The target is a bacterial Rrf2 family transcriptional regulator.

Target sequence: MNVSVKCEYALRAVLDLTLSPGAQPIRIADIATRQKIPQKFLETILADLKKHGFLESRRGAEGGYLLAKAAETITVGQVLRSVEGGRTGRAALEEPGPLGEFWDRVDDAVAGVIDKTTFAELARNWRDRQARYVPNWEI

Starting minibinder sequence: HRTLRERFEALERVLSEGGENFPERLEREYERVRRAYAREAASPEEARRFGALEEMYRFMAAEEAAQ

Predicted structure:
Amino acid sequence: MNVSVKCEYALRAVLDLTLSPGAQPIRIADIATRQKIPQKFLETILADLKKHGFLESRRGAEGGYLLAKAAETITVGQVLRSVEGGRTGRAALEEPGPLGEFWDRVDDAVAGVIDKTTFAELARNWRDRQARYVPNWEI
Amino acid sequence: HRTLRERFEALERVLSEGGENFPERLEREYERVRRAYAREAASPEEARRFGALEEMYRFMAAEEAAQ
């Protein structure tokens, strides 16, 4: 499945905000640095995510972005569809027949994963991986 | 004698900084990357990096045209 750069960075931005502690807005520059996203490009992504109701912004010296709703209620599929207006990996042709039915099944399988995966779940999984012991005392 | 990597970095800086004359600087640096990419045999990693930069350029150019 191919995901556009805009979609990839949108997912990184939402996850970054999910992982950020507290209720304070997060500065755009901090997200850009942590996620290695060019900042002016990130600004357009964050504005788009706010437009679609995923994020809120605050103005001023202590301003920035924060989630507009609980991470438990935001799925990967919701963000992808809002940013791209469609899904990736769908069949190139919308024709009836065995290949069309095959691609519909692929799309359904993808939808099953992305529509059930919340950002709260992604954040929990990432925190579990960071806490995971990796034997590296040998240098 | 700028390398393809240096051209990529220059375009990424424009995409990060924005600022005065952003549309003109964006177009100029993208064209420099495109020309360098066309002249050089690119590794698979360089091809992916160019593809990502091209996507960002097209999106930002469209955003600027809509303003």

Every structure and outcome described here is predicted by a model, and none has been measured in an experiment.

## Candidate 1

Problem: Is predicted binding preserved, improved, or reduced following the binder swap L15Y?

Solution: Greatly reduced. In the binder's first helix, L15 rests against target P38 and shares a backbone hydrogen bond with target K40. With tyrosine there, no reliable complex is predicted, perhaps because the ring is too bulky. The starting design remains the current lead.

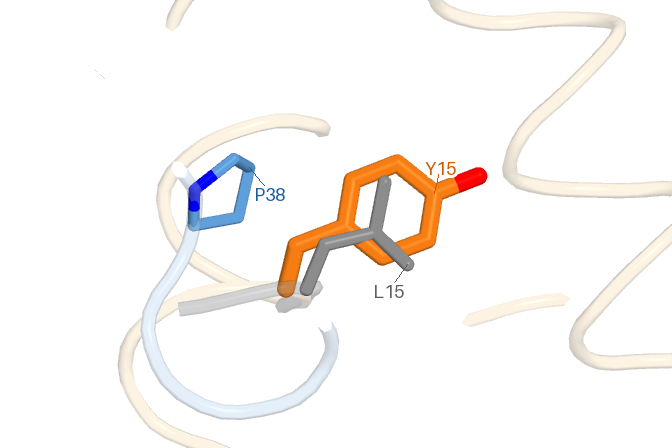
L15Y beside target P38, with the old side chain in gray, the new one in orange and the target in blue. Throughout, dashed lines are the polar contacts of just the one model drawn; the text goes by what most predictions agree on, which may be fewer bonds.

## Candidate 2

Problem: Describe the change in predicted affinity resulting from S16D.

Solution: Predicted affinity rises. Binder D16 keeps serine's contact with target P38 and its backbone bond to K40, and adds a hydrogen bond to the backbone of target Q39. A helix begins at Q39, and the exposed amides at a helix start plausibly suit aspartate's negative charge. S16D joins the current lead.

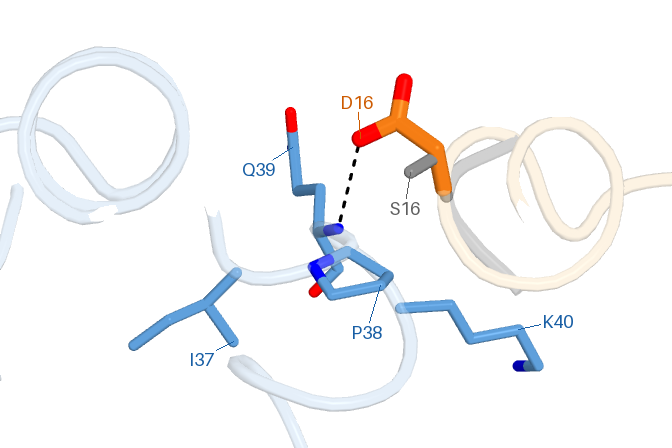
S16D with target I37, P38, Q39 and K40.

## Candidate 3

Problem: Is the D16L/F59I/E64Y variant predicted to be a stronger binder?

Solution: No, it is modelled as weaker. Binder L16 loses aspartate's hydrogen bonds and only grazes target Q39. In the binder's third helix, I59 keeps target K6 and F41 but loses T44, while position 64 still just brushes K40. Binder E55 gains a bond to the target K6 backbone, but the losses apparently outweigh it.

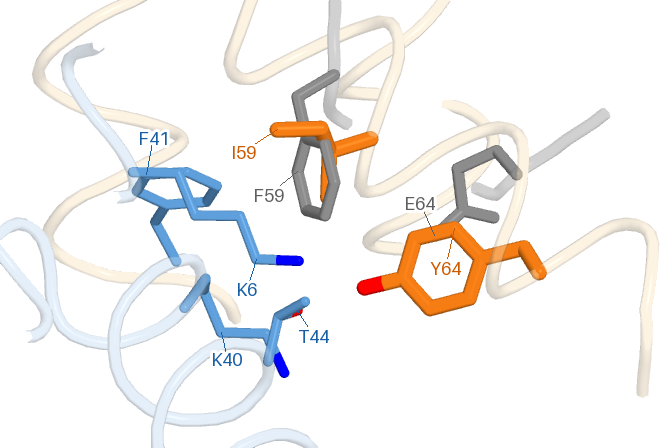
F59I and E64Y with target K6, K40, F41 and T44.

## Candidate 4

Problem: Rate A52G/F59W/M60V for its effect on predicted binding.

Solution: Very harmful, most likely. In the current lead, binder A52 skims target V5, F59 lies against K6, F41 and T44, and M60 meets K40 and F41. The variant has no dependable placement. Glycine may loosen the helix, tryptophan may crowd the site or valine may fall short, but these effects cannot be separated.

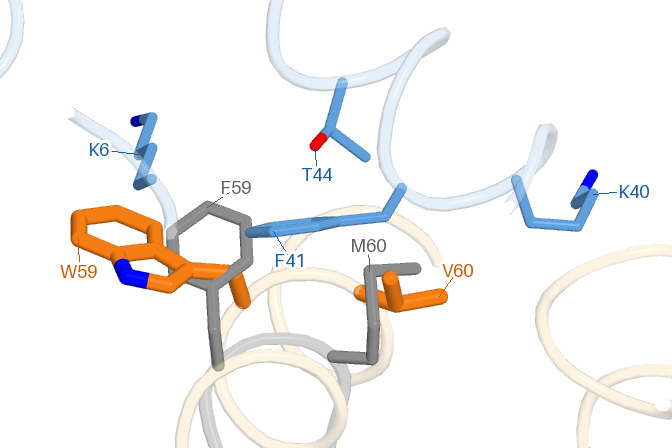
F59W and M60V with target K6, K40, F41 and T44.

## Candidate 5

Problem: If we make M56F, do we lose predicted affinity?

Solution: Yes, it falls steeply. From the binder's third helix, M56 fits against target V5, P38 and F41, and with phenylalanine the model finds no convincing complex. A flexible methionine can probably follow this hydrophobic surface where a rigid ring cannot.

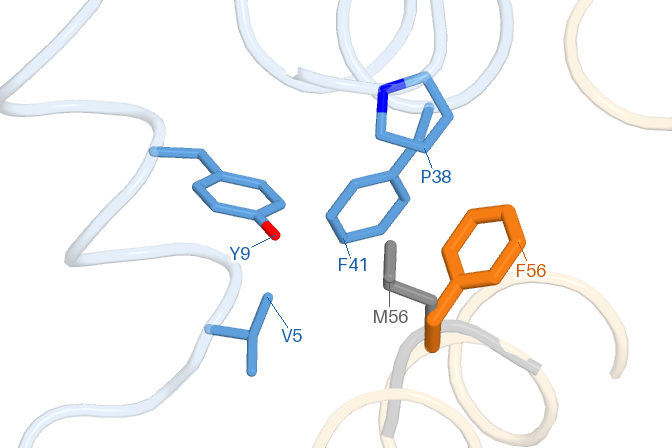
M56F laid onto the earlier design's pose, with target V5, Y9, P38 and F41.

## Candidate 6

Problem: Is modelled binding preserved, improved, or reduced following D16W?

Solution: Sharply reduced. Binder W16 spreads over target A32, K36, I37 and P38, but the hydrogen bonds to the Q39 and K40 backbone disappear. Those bonds seem to be worth more here than broader packing.

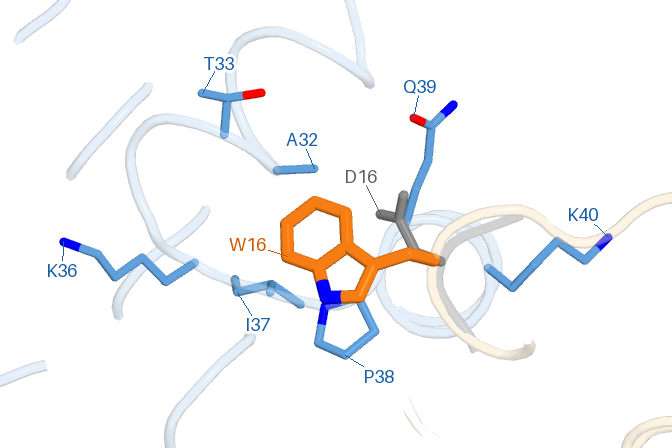
D16W with target A32, K36, I37, P38, Q39 and K40.

## Candidate 7

Problem: Describe the change in predicted affinity resulting from F59L.

Solution: Predicted affinity holds steady. Binder L59 retains target K6 and F41 but gives up T44, while binder E55 picks up contact with target S4 and a bond to the K6 backbone. These changes may offset one another, and a ring at 59 appears dispensable. The current lead keeps F59.

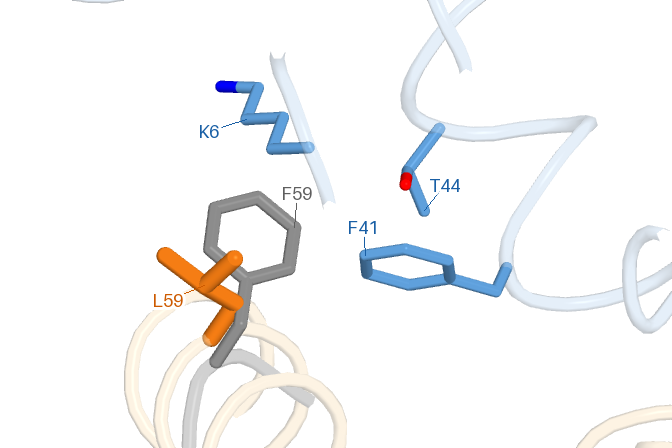
F59L with target K6, F41 and T44.

## Candidate 8

Problem: Is the D16N/S43D/M56I variant expected to be a stronger binder?

Solution: No, it is predicted to be weaker. Binder N16 still bonds to the target Q39 backbone but loses the P38 contact and the K40 backbone bond. Binder I56 meets target V5, P38 and F41 as methionine does, and binder loop position 43 has no lasting contact either way. The contacts point toward D16N, although no candidate tests it alone.

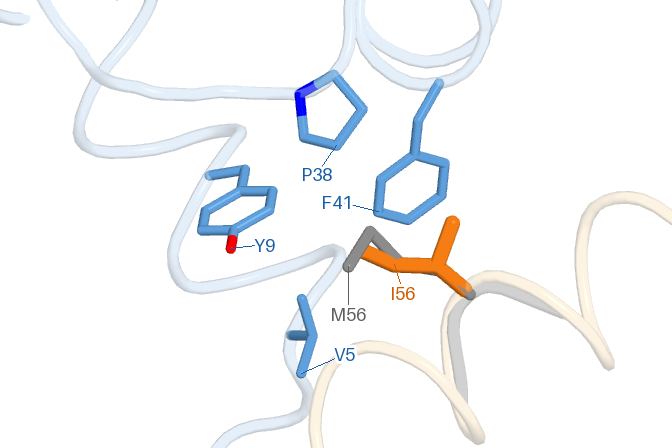
M56I with target V5, Y9, P38 and F41.

## Candidate 9

Problem: Rate G18D for its effect on predicted binding.

Solution: Severely harmful, most likely. G18 sits in a binder loop, only just reaching target K40. An acid near a lysine might look attractive, yet the variant cannot be placed with confidence. The loop may need a backbone shape that glycine adopts more easily than aspartate.

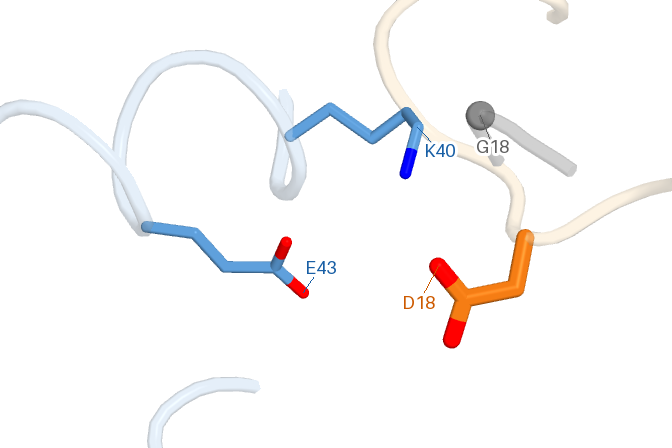
G18D with target K40 and E43.

## Candidate 10

Problem: If we make E63R, do we lose predicted affinity?

Solution: No, it stays about the same. E63, late in the binder's third helix, has no consistent target contact in the current lead. Arginine reaches target T44, but that touch seems to add little, and the swap is not carried forward.

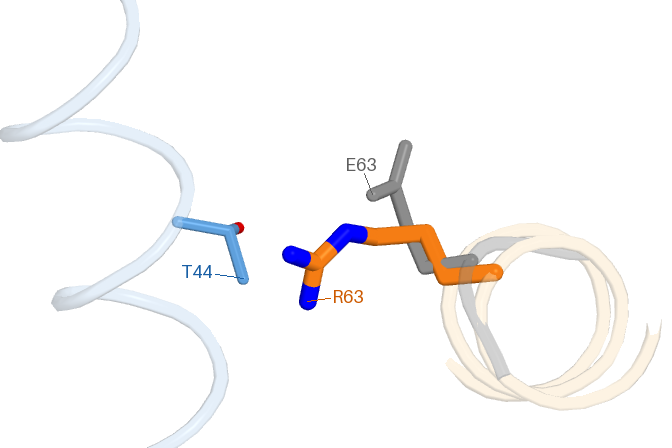
E63R beside target T44.

## Candidate 11

Problem: Is predicted binding preserved, improved, or reduced following R7S?

Solution: Improved. Neither arginine nor serine at this position in the binder's first helix keeps in touch with the target, so the contacts do not explain the gain. The current lead now carries R7S/S16D.

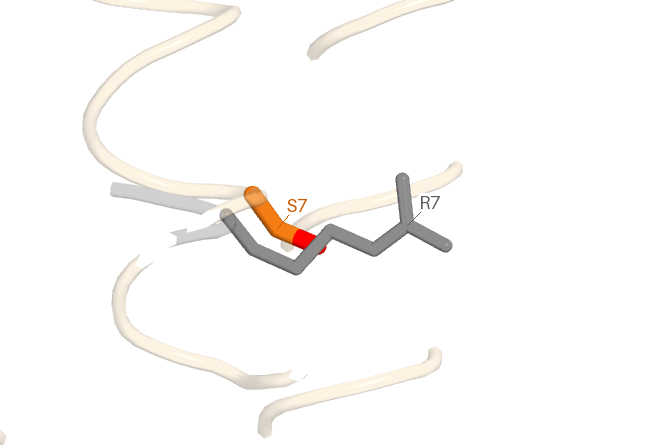
R7S, with no target residue near enough to be drawn.

## Candidate 12

Problem: Describe the change in predicted affinity when L15Y is made on the R7S/S16D lead.

Solution: Predicted affinity falls a long way. Here binder L15 sits against target P38 and bonds backbone to backbone with K40 and F41. Tyrosine again leaves no trustworthy complex, so the intervening swaps have not made it acceptable.

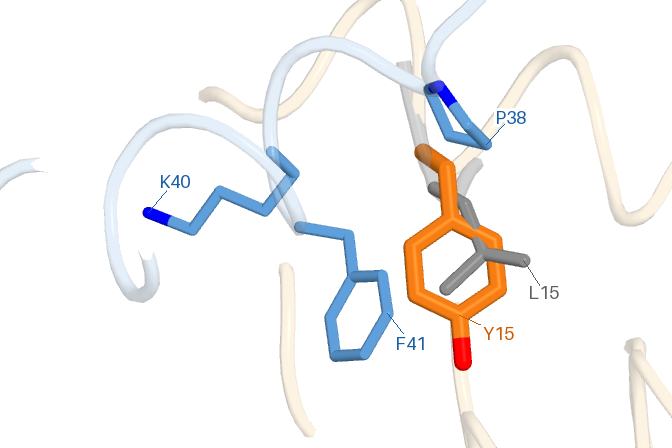
L15Y with target P38, K40 and F41.

## Candidate 13

Problem: Is the E55L/M56G/E64F variant predicted to be a stronger binder?

Solution: No, it is modelled as far weaker. In the current lead, binder E55 touches target V5 and bonds to its backbone, M56 contacts V5, Y9, P38 and F41, and E64 grazes K40. The variant has no reliable binding position. Leucine's side chain cannot hydrogen bond and glycine has none to pack, so either swap could contribute.

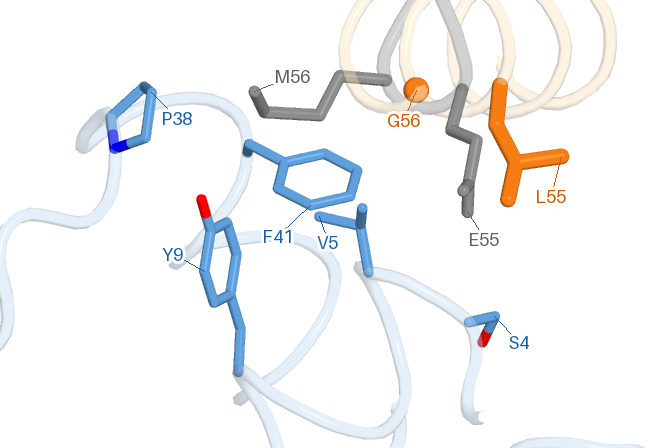
E55L and M56G laid onto the earlier design's pose, with target S4, V5, Y9, P38 and F41.

## Candidate 14

Problem: Rate L15Q/E55L/E63Y for its effect on predicted binding.

Solution: Very harmful, most likely. In the current lead, binder L15 engages target P38, K40 and F41, E55 holds V5, and E63 now leans on T44. With all three replaced, no credible complex emerges. Polar glutamine may suit the proline ring poorly, and leucine cannot supply glutamate's hydrogen bond, but the blame cannot be divided.

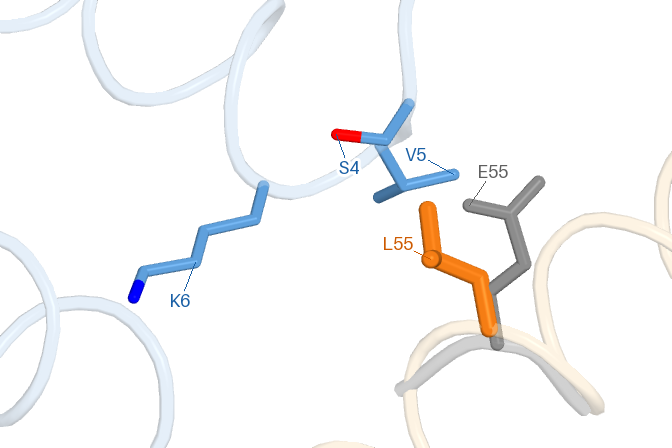
E55L laid onto the earlier design's pose, with target S4, V5 and K6.

## Candidate 15

Problem: If we make L15W, do we lose predicted affinity?

Solution: Yes, it drops heavily. Binder L15's fit against target P38 and its backbone bonds to K40 and F41 give way to an uncertain placement. As with tyrosine, a large ring probably keeps the two backbones from approaching closely.

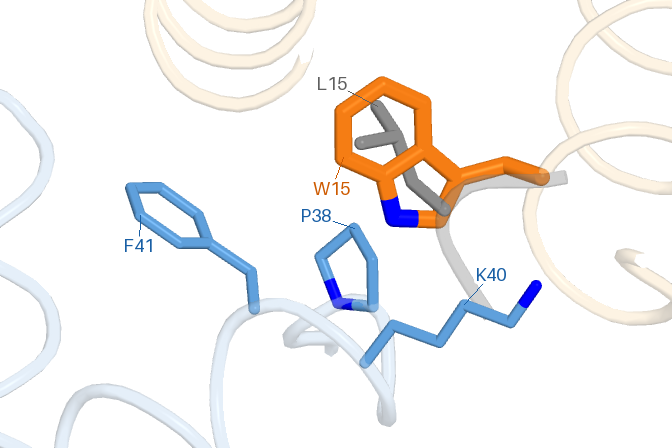
L15W with target P38, K40 and F41.

## Candidate 16

Problem: Is computed binding preserved, improved, or reduced following P23A/F59Y/E63K?

Solution: Improved. Binder Y59 keeps the ring contacts with target K6, F41 and T44 and adds a hydrogen bond to K6. Binder K63 touches target T44 as glutamate does, and binder M60 now reaches it too. Position 23, in the binder's second helix, has no regular target contact before or after. The tyrosine hydroxyl is a plausible contributor, but no swap is isolated. All three enter the current lead.

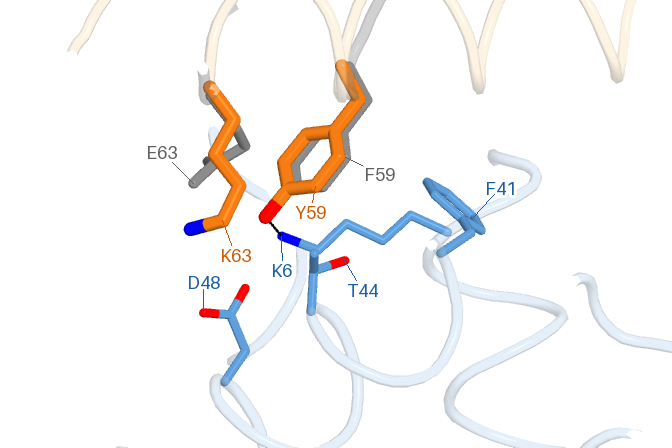
F59Y and E63K with target K6, F41, T44 and D48.

## Candidate 17

Problem: Describe the change in predicted affinity resulting from E55Q.

Solution: Predicted affinity is essentially unchanged. Binder Q55 touches target V5 and bonds to its backbone just as glutamate does, suggesting that hydrogen bonding matters more here than charge. The current lead keeps E55.

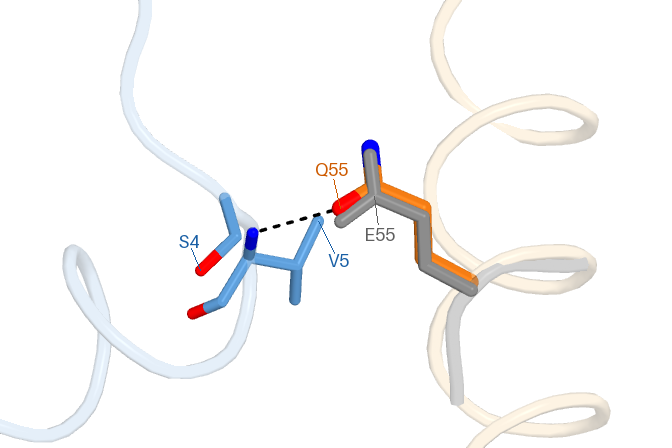
E55Q with target S4 and V5.

## Candidate 18

Problem: Is the E9D variant predicted to be a stronger binder?

Solution: Yes, it is modelled as stronger. The swap shortens an acidic side chain in the binder's first helix. Neither form makes persistent contact with the target, so the interface offers no explanation. E9D joins the current lead.

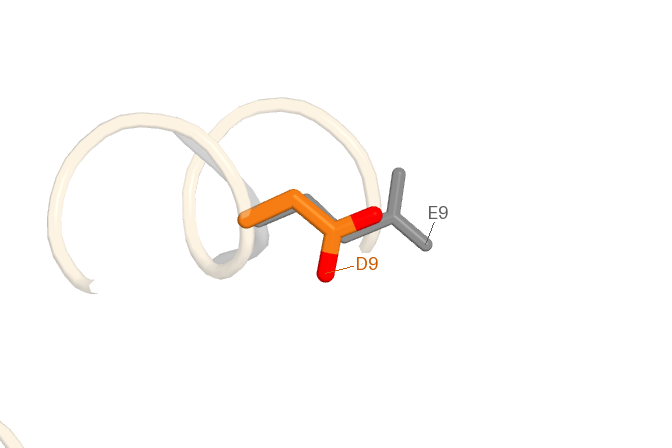
E9D, with no target residue near enough to be drawn.

## Candidate 19

Problem: Rate F22V for its effect on predicted binding.

Solution: Highly harmful, most likely. F22, in the binder's second helix, lies against target K40, and with valine the model cannot settle on a complex. The smaller side chain may fail to reach the lysine's hydrocarbon stem, or may leave a gap within the binder. F22 stays.

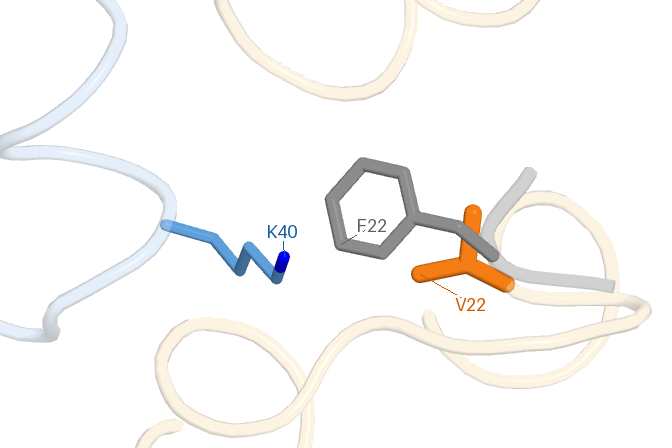
F22V beside target K40.

## The resulting design

The best design is candidate 18, which carries R7S/E9D/S16D/P23A/F59Y/E63K. It is predicted to bind far better than the starting design, and its interface is modelled with confidence.

Final sequence: HRTLRESFDALERVLDEGGENFAERLEREYERVRRAYAREAASPEEARRFGALEEMYRYMAAKEAAQ

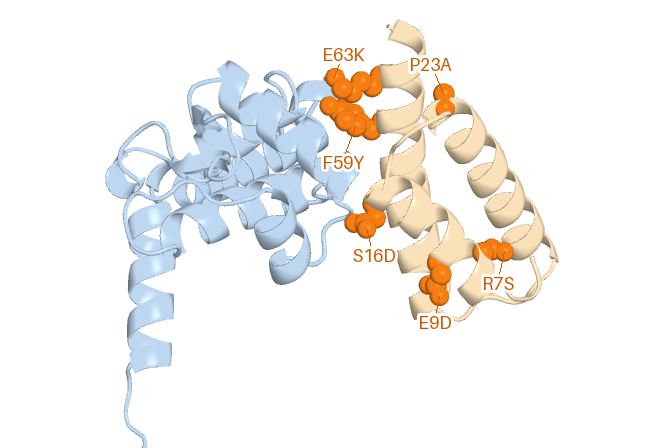
The final complex, with the target in pale blue, the binder in pale orange and side chains that differ from the start as orange spheres.

## What this target wants

The predictions favor a binder whose backbone pairs closely with the target around K40 and F41. Leucine is preferred at binder position 15, against target P38, and aspartate at 16, where it bonds to the target Q39 backbone. Nearby, they favor glycine at binder position 18 and phenylalanine at 22, against target K40.

On the binder's third helix, the favored design has methionines at 56 and 60, which between them cover target V5, Y9, P38, K40, F41 and T44. Either glutamate or glutamine at 55 can bond to the target V5 backbone. Position 59 accepts phenylalanine or leucine against target K6 and F41, while tyrosine adds a hydrogen bond and is favored in combination with binder A23 and K63. Binder S7 and D9 also help in the predictions, for reasons the contacts do not reveal.

The predictions argue against large rings at binder positions 15, 16 and 56, aspartate at 18 and valine at 22. They also disfavor the combinations that replace the hydrogen-bonding side chain at 16 or 55 with leucine.